# Reshaping a minibinder against a Cthe-2314-like HEPN domain protein

The starting design is a 77-residue minibinder that lays its first strand alongside a strand of its target, a Cthe-2314-like HEPN domain-containing protein from Alphaproteobacteria.

Target sequence: MQTLSNNGLTAHQDFPVAPYEAVHAKVRSYWSQVDSYDQYTGAWNALAYRFHGAIDAGAIFQKSLNQFGPHPGPHQRYQQEEALFNFFSNGFAAFEAMFYGLFAVGSFIDPQAFPLTTPQEQQRVSPVRTADAFSGAFVNDPILDAFTKLFADPSYQRWRAMRNVLTHRAAPGRRVFVGIGKDDAPAVEWKLNDQPLDNALVTAYQRELAVLILDMLLAFQRFLNTRI

Starting design: MSEKLEEVKERVLKKLEKMKEEGLISEEEYKDFVEQLDEILEVVEELGIDEDIYLAFDSNPIFGKITVAIVPKPGER

Structure prediction before any mutation:
């Protein structure tokens, strides 16, 4: 059981503690006196908080689905929908917080390439804009390949697509089928983007989230090690 | 309604009653389905009774109003 040095949170076993702590130790050692240091520490806390928020929401969803099934009464249906929303919202927010942290550290190294002073500049930070800023400031650095690899990864693309639908567009409906034949049992279909919304989905997405964050943190750790 | 269609109706009603008892559909969804059933089954008979036919609806237990559609077996769409 490991306690995170930045916030005292007890780390889940899937959380990539080693590179998370190694990055934090290095950033704190070199830039803890910079006026905007709290932009980075806030993002590093959020990365951990949102990852664990997704784990907690996924557990709530799986417990509810196991206890009540995929077609419960209205109250439990709402609880399942809320847990699923929180799972995807928190999980993708962990990616976004990670990239904000990367951008903030970029601003410590090259402030002109990573503008972060005004609320408007802060609001513009995104995974894509962070990668673009790194491309401009750190030509030919191996971290650029890591960004390209992440954005092309089907798991990352599915994570983003699922969050976008659930957060911004819809709670997916559940469709009931009743066969007119003698031996058919009724069936229920609950899916989004052609994926069944079930325990296996949450388990797979949680594992993918952990792997993608680990890989990006390792790449960033290497970036820092070669520059400091 | 034909004798064969009455047998289909009885089977569908039993399935719906069991679903209601198990909490899979609301009382209002059950009633609304049942109100549509004769008209739907007349269309089924005109198409030709086929055990691969399904009756489908989008469940929303808050509103209790549904529209039942005639569809193929799930996984064949």
């Amino acid at each position: 059981m490991q306690t995170l040095s930045n916030n005292g949170l007890t780390a889940h076993q899937d959380f990539p503690v080693a590179p998370y702590e190694a990055v934090h130790a290095k950033v704190r050692s070199y830039w803890s006196q910079v006026d905007s240091y709290d932009q980075y520490t806030g993002a590093w806390n959020a990365l951990a908080y949102r990852f664990h928020g997704a784990i907690d929401a996924g557990a709530i969803f799986q417990k509810s689905l196991n206890q009540f099934g995929p077609h419960p009464g209205p109250h439990q249906r709402y609880q399942q929908e809320e847990a699923l929303f929180n799972f995807f919202s928190n999980g993708f927010a962990a990616f976004e917080a990670m990239f904000y942290g990367l951008f903030a550290v970029g601003s410590f190294i090259d402030p002109q390439a990573f503008p972060l002073t005004t609320p408007q500049e802060q609001q513009r930070v995104s995974p894509v804009r962070t990668a673009d800023a790194f491309s401009g400031a750190f030509v030919n650095d191996p971290i650029l390949d890591a960004f390209t690899k992440l954005f092309a990864d089907p798991s990352y693309q599915r994570w983003r697509a699922m969050r976008n639908v659930l957060t911004h567009r819809a709670a997916p409906g559940r469709r009931v089928f009743v066969g007119i034949g003698k031996d058919d049992a009724p069936a229920v279909e609950w899916k989004l983007n052609d994926q069944p919304l079930d325990n296996a989905l949450v388990t797979a997405y949680q594992r993918e989230l952990a792997v993608l964050i680990l890989d990006m943190l390792l790449a960033f750790q290497r970036f820092l090690n070669t520059r400091i | 309604m034909s004798e064969k269609l009455e047998e289909v109706k009885e089977r569908v009603l039993k399935k719906l009653e069991k679903m209601k008892e198990e909490g899979l559909i609301s009382e209002e969804e059950y009633k609304d389905f049942v109100e549509q059933l004769d008209e739907i089954l007349e269309v089924v008979e005109e198409l030709g009774i086929d055990e691969d036919i399904y009756l489908a609806f989008d469940s929303n237990p808050i509103f209790g109003k549904i529209t039942v559609a005639i569809v193929p077996k799930p996984g064949e769409r």

Binder residues 53 to 59 pair, backbone to backbone, with the target stretch from Arg174 to Ile180. At one end, the binder's first helix covers target Ile180; at the other, a binder loop meets the target helix bearing Arg77.

All structures and binding changes here are computer predictions, not laboratory measurements. Each round makes substitutions in the parent, the best design so far.

## The paired strand and its flanks

Round 1 tries G23R+F33Q+L55K+A56I. Binder Leu55 rests against target Ile180 and Ala56 against target Arg175 and Phe177, while binder Gly23 and Phe33 only graze the surface. The variant is dropped, with far worse predicted binding. It has no reliable bound position, plausibly in part because lysine brings charge to a hydrophobic contact.

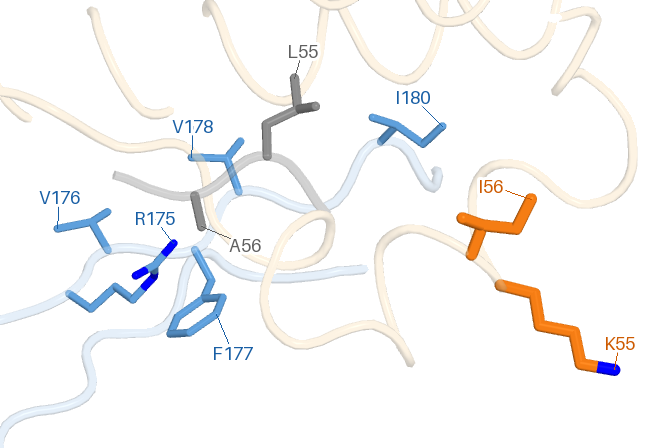
L55K and A56I, overlaid on the parent's pose near target Arg175, Phe177 and Ile180, with old side chains gray, new ones orange and target residues blue. In every panel, a dashed line is a polar contact in that particular model; only those that persist from model to model count as bonds in the text.

Round 2 tries F57W+N60R. Binder Phe57 lies against target Val176, and binder Asn60 brushes target Arg77. Predicted binding moves upward, and this becomes the parent. The larger Trp57 spans target Val176 and Val178, while Arg60 hydrogen-bonds to the backbone of target Ala171 and touches Gly173. Broader hydrophobic cover and longer reach may both help.

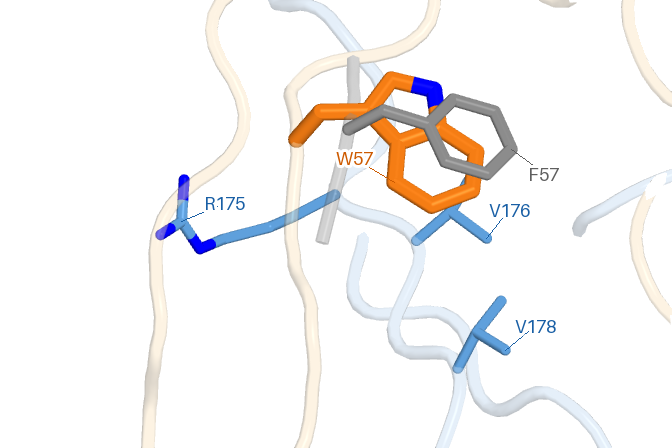
F57W beside target Arg175, Val176 and Val178.

Round 3 tries V8I+R11E+S59D. Binder Val8 touches target Ile180, whose backbone accepts a hydrogen bond from binder Arg11; Ser59 hydrogen-bonds to target Arg77. Carrying these substitutions, the modelled complex appears far less stable than the parent's. Asp59 forms a salt bridge with target Arg77, but Glu11 gives up the Ile180 bond and the packing against target Gly181 and Lys182. Those losses may outweigh the bridge.

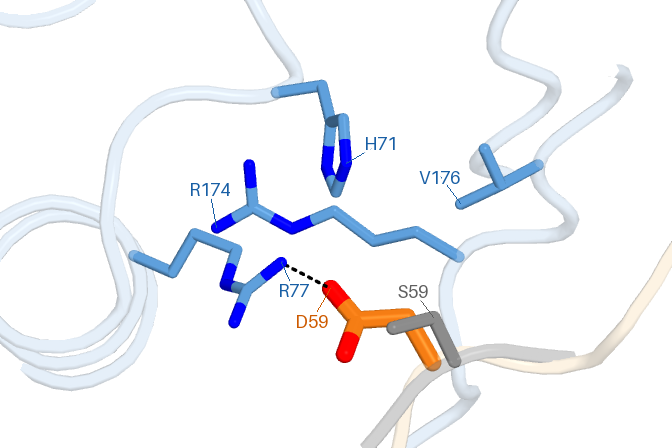
S59D with target His71, Arg77, Arg174 and Val176.

Round 4 tries K15R+G23L+I25E+W57T. Binder Lys15 hydrogen-bonds to the target backbone at Gly179 and Gly181, Trp57 covers the target valines, and binder Gly23 and Ile25 are peripheral. This yields a binder predicted to grip far less firmly. No dependable pose emerges, though threonine is probably too small to replace the tryptophan ring.

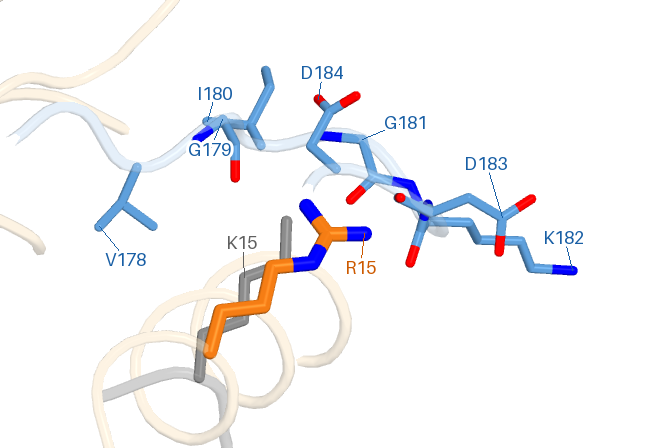
K15R, overlaid on the parent's pose beside target residues Val178 to Asp184.

Round 5 tries V12R+L24I+I53P+L55F. Binder Val12, Ile53 and Leu55 surround target Ile180, and binder Leu24 touches target His71 and Pro72. The predicted complex is far looser, its geometry uncertain. Proline cannot donate a backbone hydrogen bond and arginine adds charge to a nonpolar cluster, so either could be disruptive.

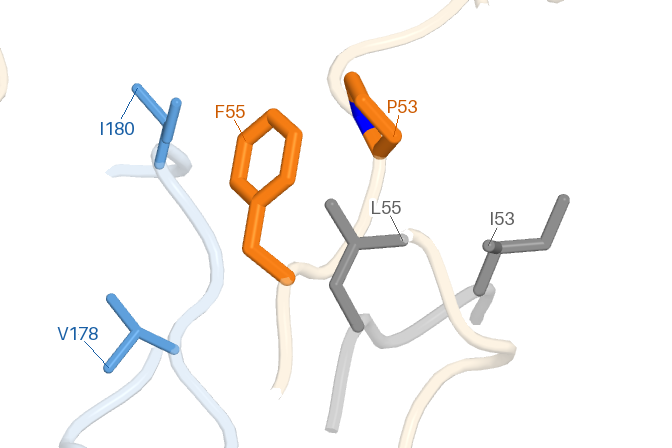
L55F and I53P near target Val178 and Ile180.

Round 6 tries D58I, replacing a salt bridge to target Arg175. The variant is a keeper: it is predicted to bind better and becomes the parent. Ile58 lies against target Gly173 and Arg175. Isoleucine favors strands more than aspartate does, which, with this packing, may be worth more than the charge pair.

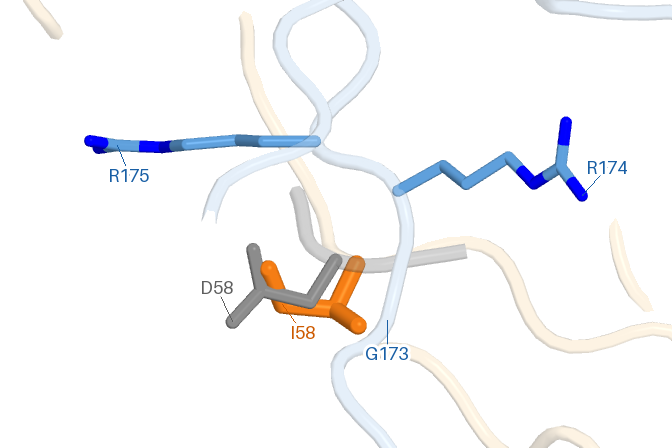
D58I beside target Gly173, Arg174 and Arg175.

## The first helix and its surroundings

Round 7 tries K15E+L55V+E76D. Binder Lys15 bonds to the target backbone, Leu55 touches target Ile180, and binder Glu76 has no lasting contact. Predicted binding falls sharply. Glu15 hydrogen-bonds to target His71 instead, and Val55 keeps the strand pairing but no longer reaches Ile180. Both changes probably loosen the hold on this target loop.

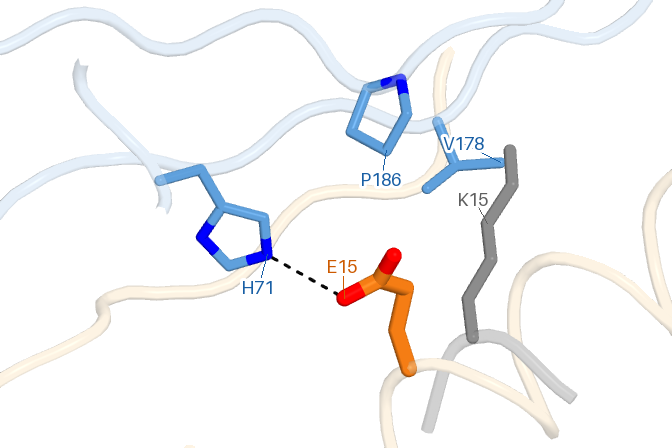
K15E near target His71, Val178 and Pro186, with the parent overlaid on the variant's pose.

Round 8 tries K4E+E6K+E22S+F63P, all at positions without steady target contact. With these, the modelled complex appears more stable, and all are carried forward. The new residues make no steady contact either, so the interface does not explain the gain.

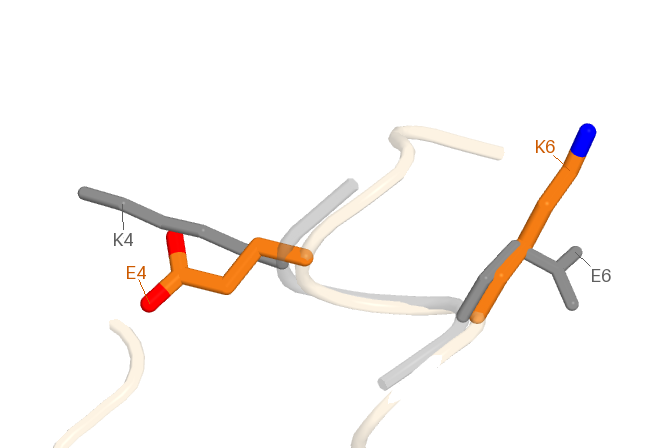
K4E and E6K, with no target residue close enough to draw.

Round 9 tries M19V+Y30F+T67K. Binder Met19 skims target His71, Val176 and Val178, while binder Tyr30 and Thr67 lack steady contacts. The resulting binder is expected to grip more firmly and becomes the parent. Val19 settles against target Pro186, the backbone of binder Gly23 hydrogen-bonds to target Arg77, and binder Tyr54 bonds to target Asp184, though some other contacts lapse. The binder may seat better, but no single substitution can be credited.

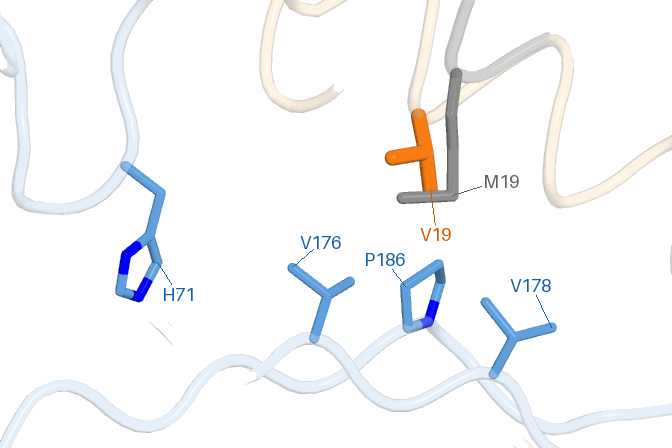
M19V among target His71, Val176, Val178 and Pro186.

Round 10 tries K15E+D50P+R60K. Binder Lys15 and Arg60 bond to the target backbone at opposite ends of the site, and binder Asp50 just reaches target Ile180. The complex is predicted to be far looser, with no trustworthy pose. Disturbing both ends at once is a possible cause.

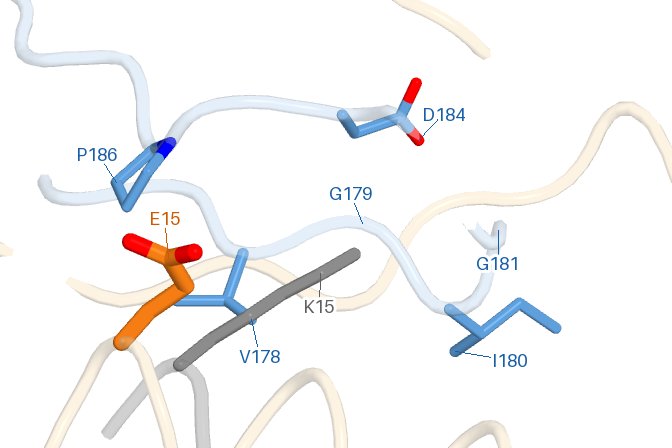
K15E, overlaid on the parent's pose near target Val178, Gly179, Gly181 and Asp184.

## The strand and the loop beyond it

Round 11 tries L55F+I58E. Binder Leu55 contacts target Ile180, and Ile58 contacts target Gly173. This variant is discarded, as computed binding is far worse. Both contacts survive, and Glu58 even hydrogen-bonds to the Gly173 backbone, though binder Ile62 leaves target Tyr78. The contacts offer no clear explanation; a poorly fitting ring or the return of an acid at position 58 might contribute.

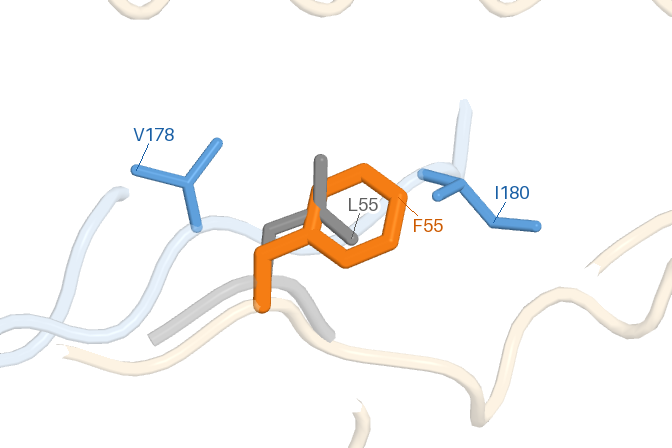
L55F beside target Val178 and Ile180.

Round 12 tries R60N, restoring the starting residue where arginine bonds to the backbone of target Ala171. The predicted direction is steeply downward. Asn60 loses that bond and only skims target Arg77 and Gly173. This lone substitution shows that Arg60 matters in the model, probably because asparagine is too short to reach.

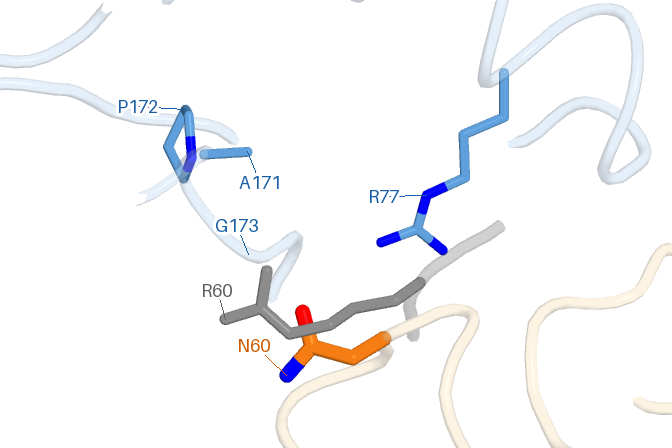
R60N with target Arg77, Ala171, Pro172 and Gly173.

Round 13 tries I62E, where isoleucine leans on target Tyr78. Carrying it, the modelled complex appears much less stable. Glu62 finds no steady partner, and binder Arg60 loses its bond to target Ala171. A hydrophobic contact here seems to help position the whole loop.

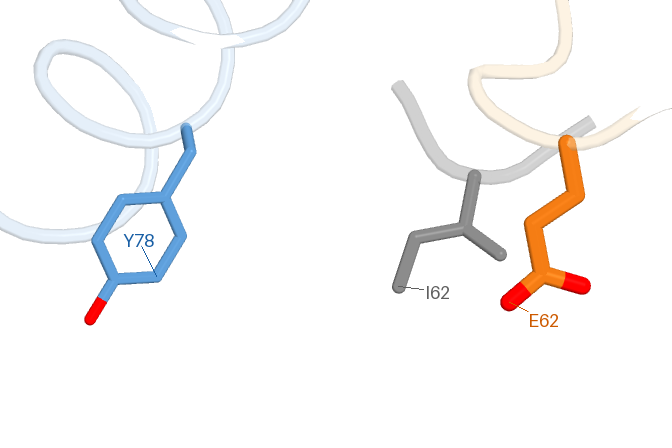
I62E beside target Tyr78.

## Along the target strand and its ends

Round 14 tries K15E+P74I. Binder Lys15 bonds to target Gly179 and Gly181, and binder Pro74 touches target Phe177. The pair yields a binder predicted to grip less firmly. Glu15 still touches target Val178 but lacks the hydrogen bonds, and binder Ile74 and Val71 are both off Phe177. Either loss could account for the decline.

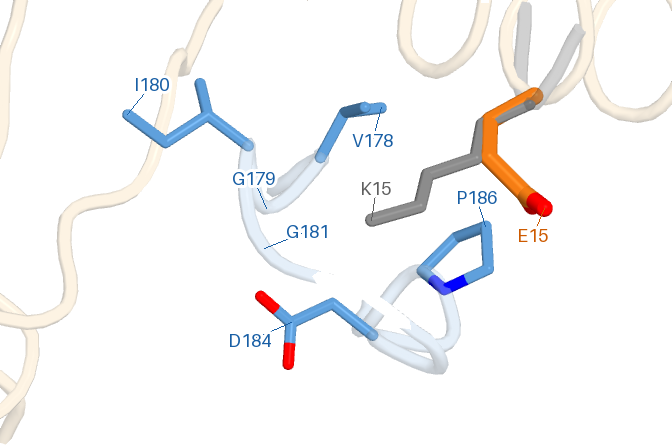
K15E near target Val178, Gly179, Gly181 and Asp184.

Round 15 tries R11M+Y54F+R60H. The old side chains hydrogen-bond to target Ile180, Asp184 and Ala171, respectively. The resulting complex is expected to be far looser. Phe54 keeps the ring's packing and Met11 touches target Lys182, but those hydrogen bonds all vanish. Given round 12, losing Arg60 could be enough.

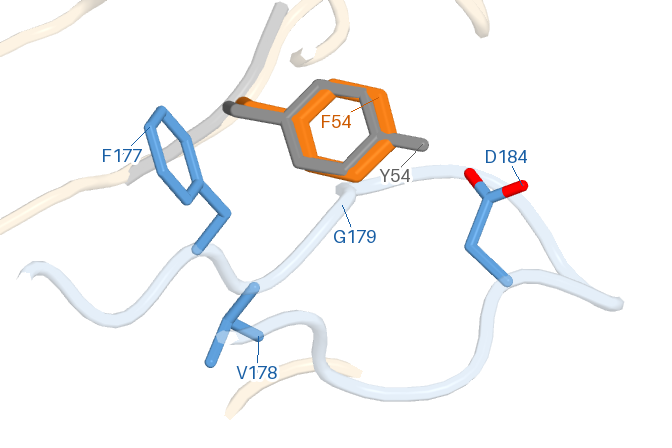
Y54F with target Phe177, Val178, Gly179 and Asp184.

Round 16 tries E51R+P61V. Binder Glu51 touches target Gly181, and binder Pro61 nestles among target Pro74, Arg77, Tyr78 and Glu81. The variant is dropped, with much worse predicted binding. Arg51 only grazes target Ile180, Val61 hardly meets target Arg77, and binder Arg60 loses its hydrogen bond. Proline's rigid ring may be what fits this loop to the target helix.

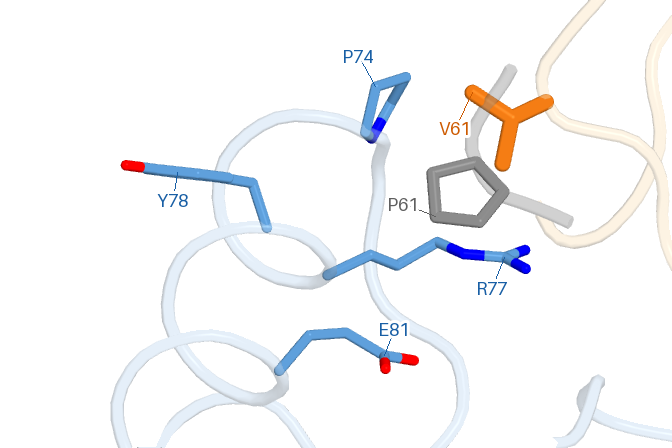
P61V against target Pro74, Arg77, Tyr78 and Glu81.

Round 17 tries W57E, replacing the ring over target Val176 and Val178. Predicted binding drops steeply. Glu57 keeps its backbone pairing but loses the packing, and binder Ser59 unpairs from target Arg174. Backbone bonds apparently cannot hold the strand well without hydrophobic cover.

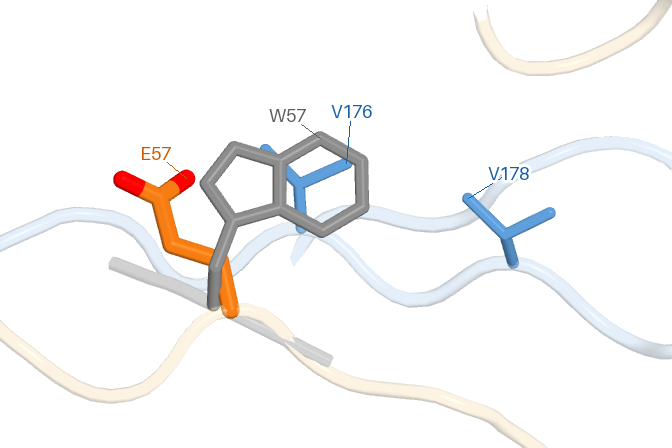
W57E beside target Val176 and Val178.

## The interface as a whole

The best design is the one from round 9, predicted to bind far better than the start, with a confidently modelled interface. It carries F57W+N60R, D58I, K4E+E6K+E22S+F63P and M19V+Y30F+T67K.

Final design: MSEELKEVKERVLKKLEKVKESGLISEEEFKDFVEQLDEILEVVEELGIDEDIYLAWISRPIPGKIKVAIVPKPGER

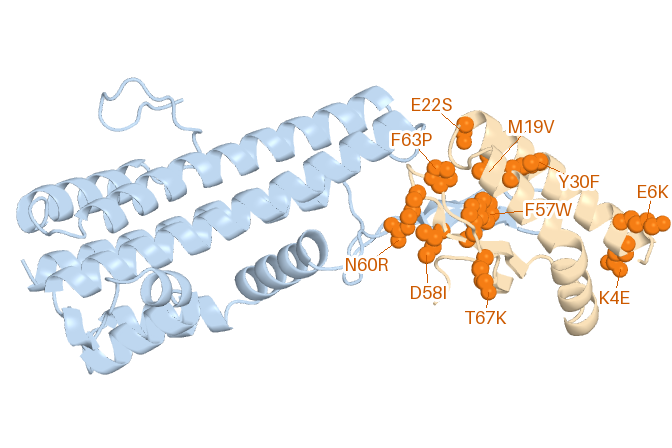
The final complex, with the target pale blue, the binder pale orange and side chains that differ from the start as orange spheres.

The predictions favor a binder strand paired with target Arg174 to Ile180 and secured at both ends. Single substitutions give the clearest guidance: a large aromatic at binder position 57 over the target valines, isoleucine rather than aspartate at 58, arginine at 60 to reach the target backbone, and a hydrophobic residue at 62 against target Tyr78.

Grouped substitutions suggest, less firmly, keeping binder Val12, Ile53 and Leu55 around target Ile180, the binder's hydrogen-bond donors Arg11, Lys15 and Tyr54 facing the target loop, and binder Pro61 against the target helix. The predictions disfavor glutamate at binder positions 57 and 62 and a short side chain at 60, and probably also an acid at 15, proline within the paired strand, and a change of size or charge at 55.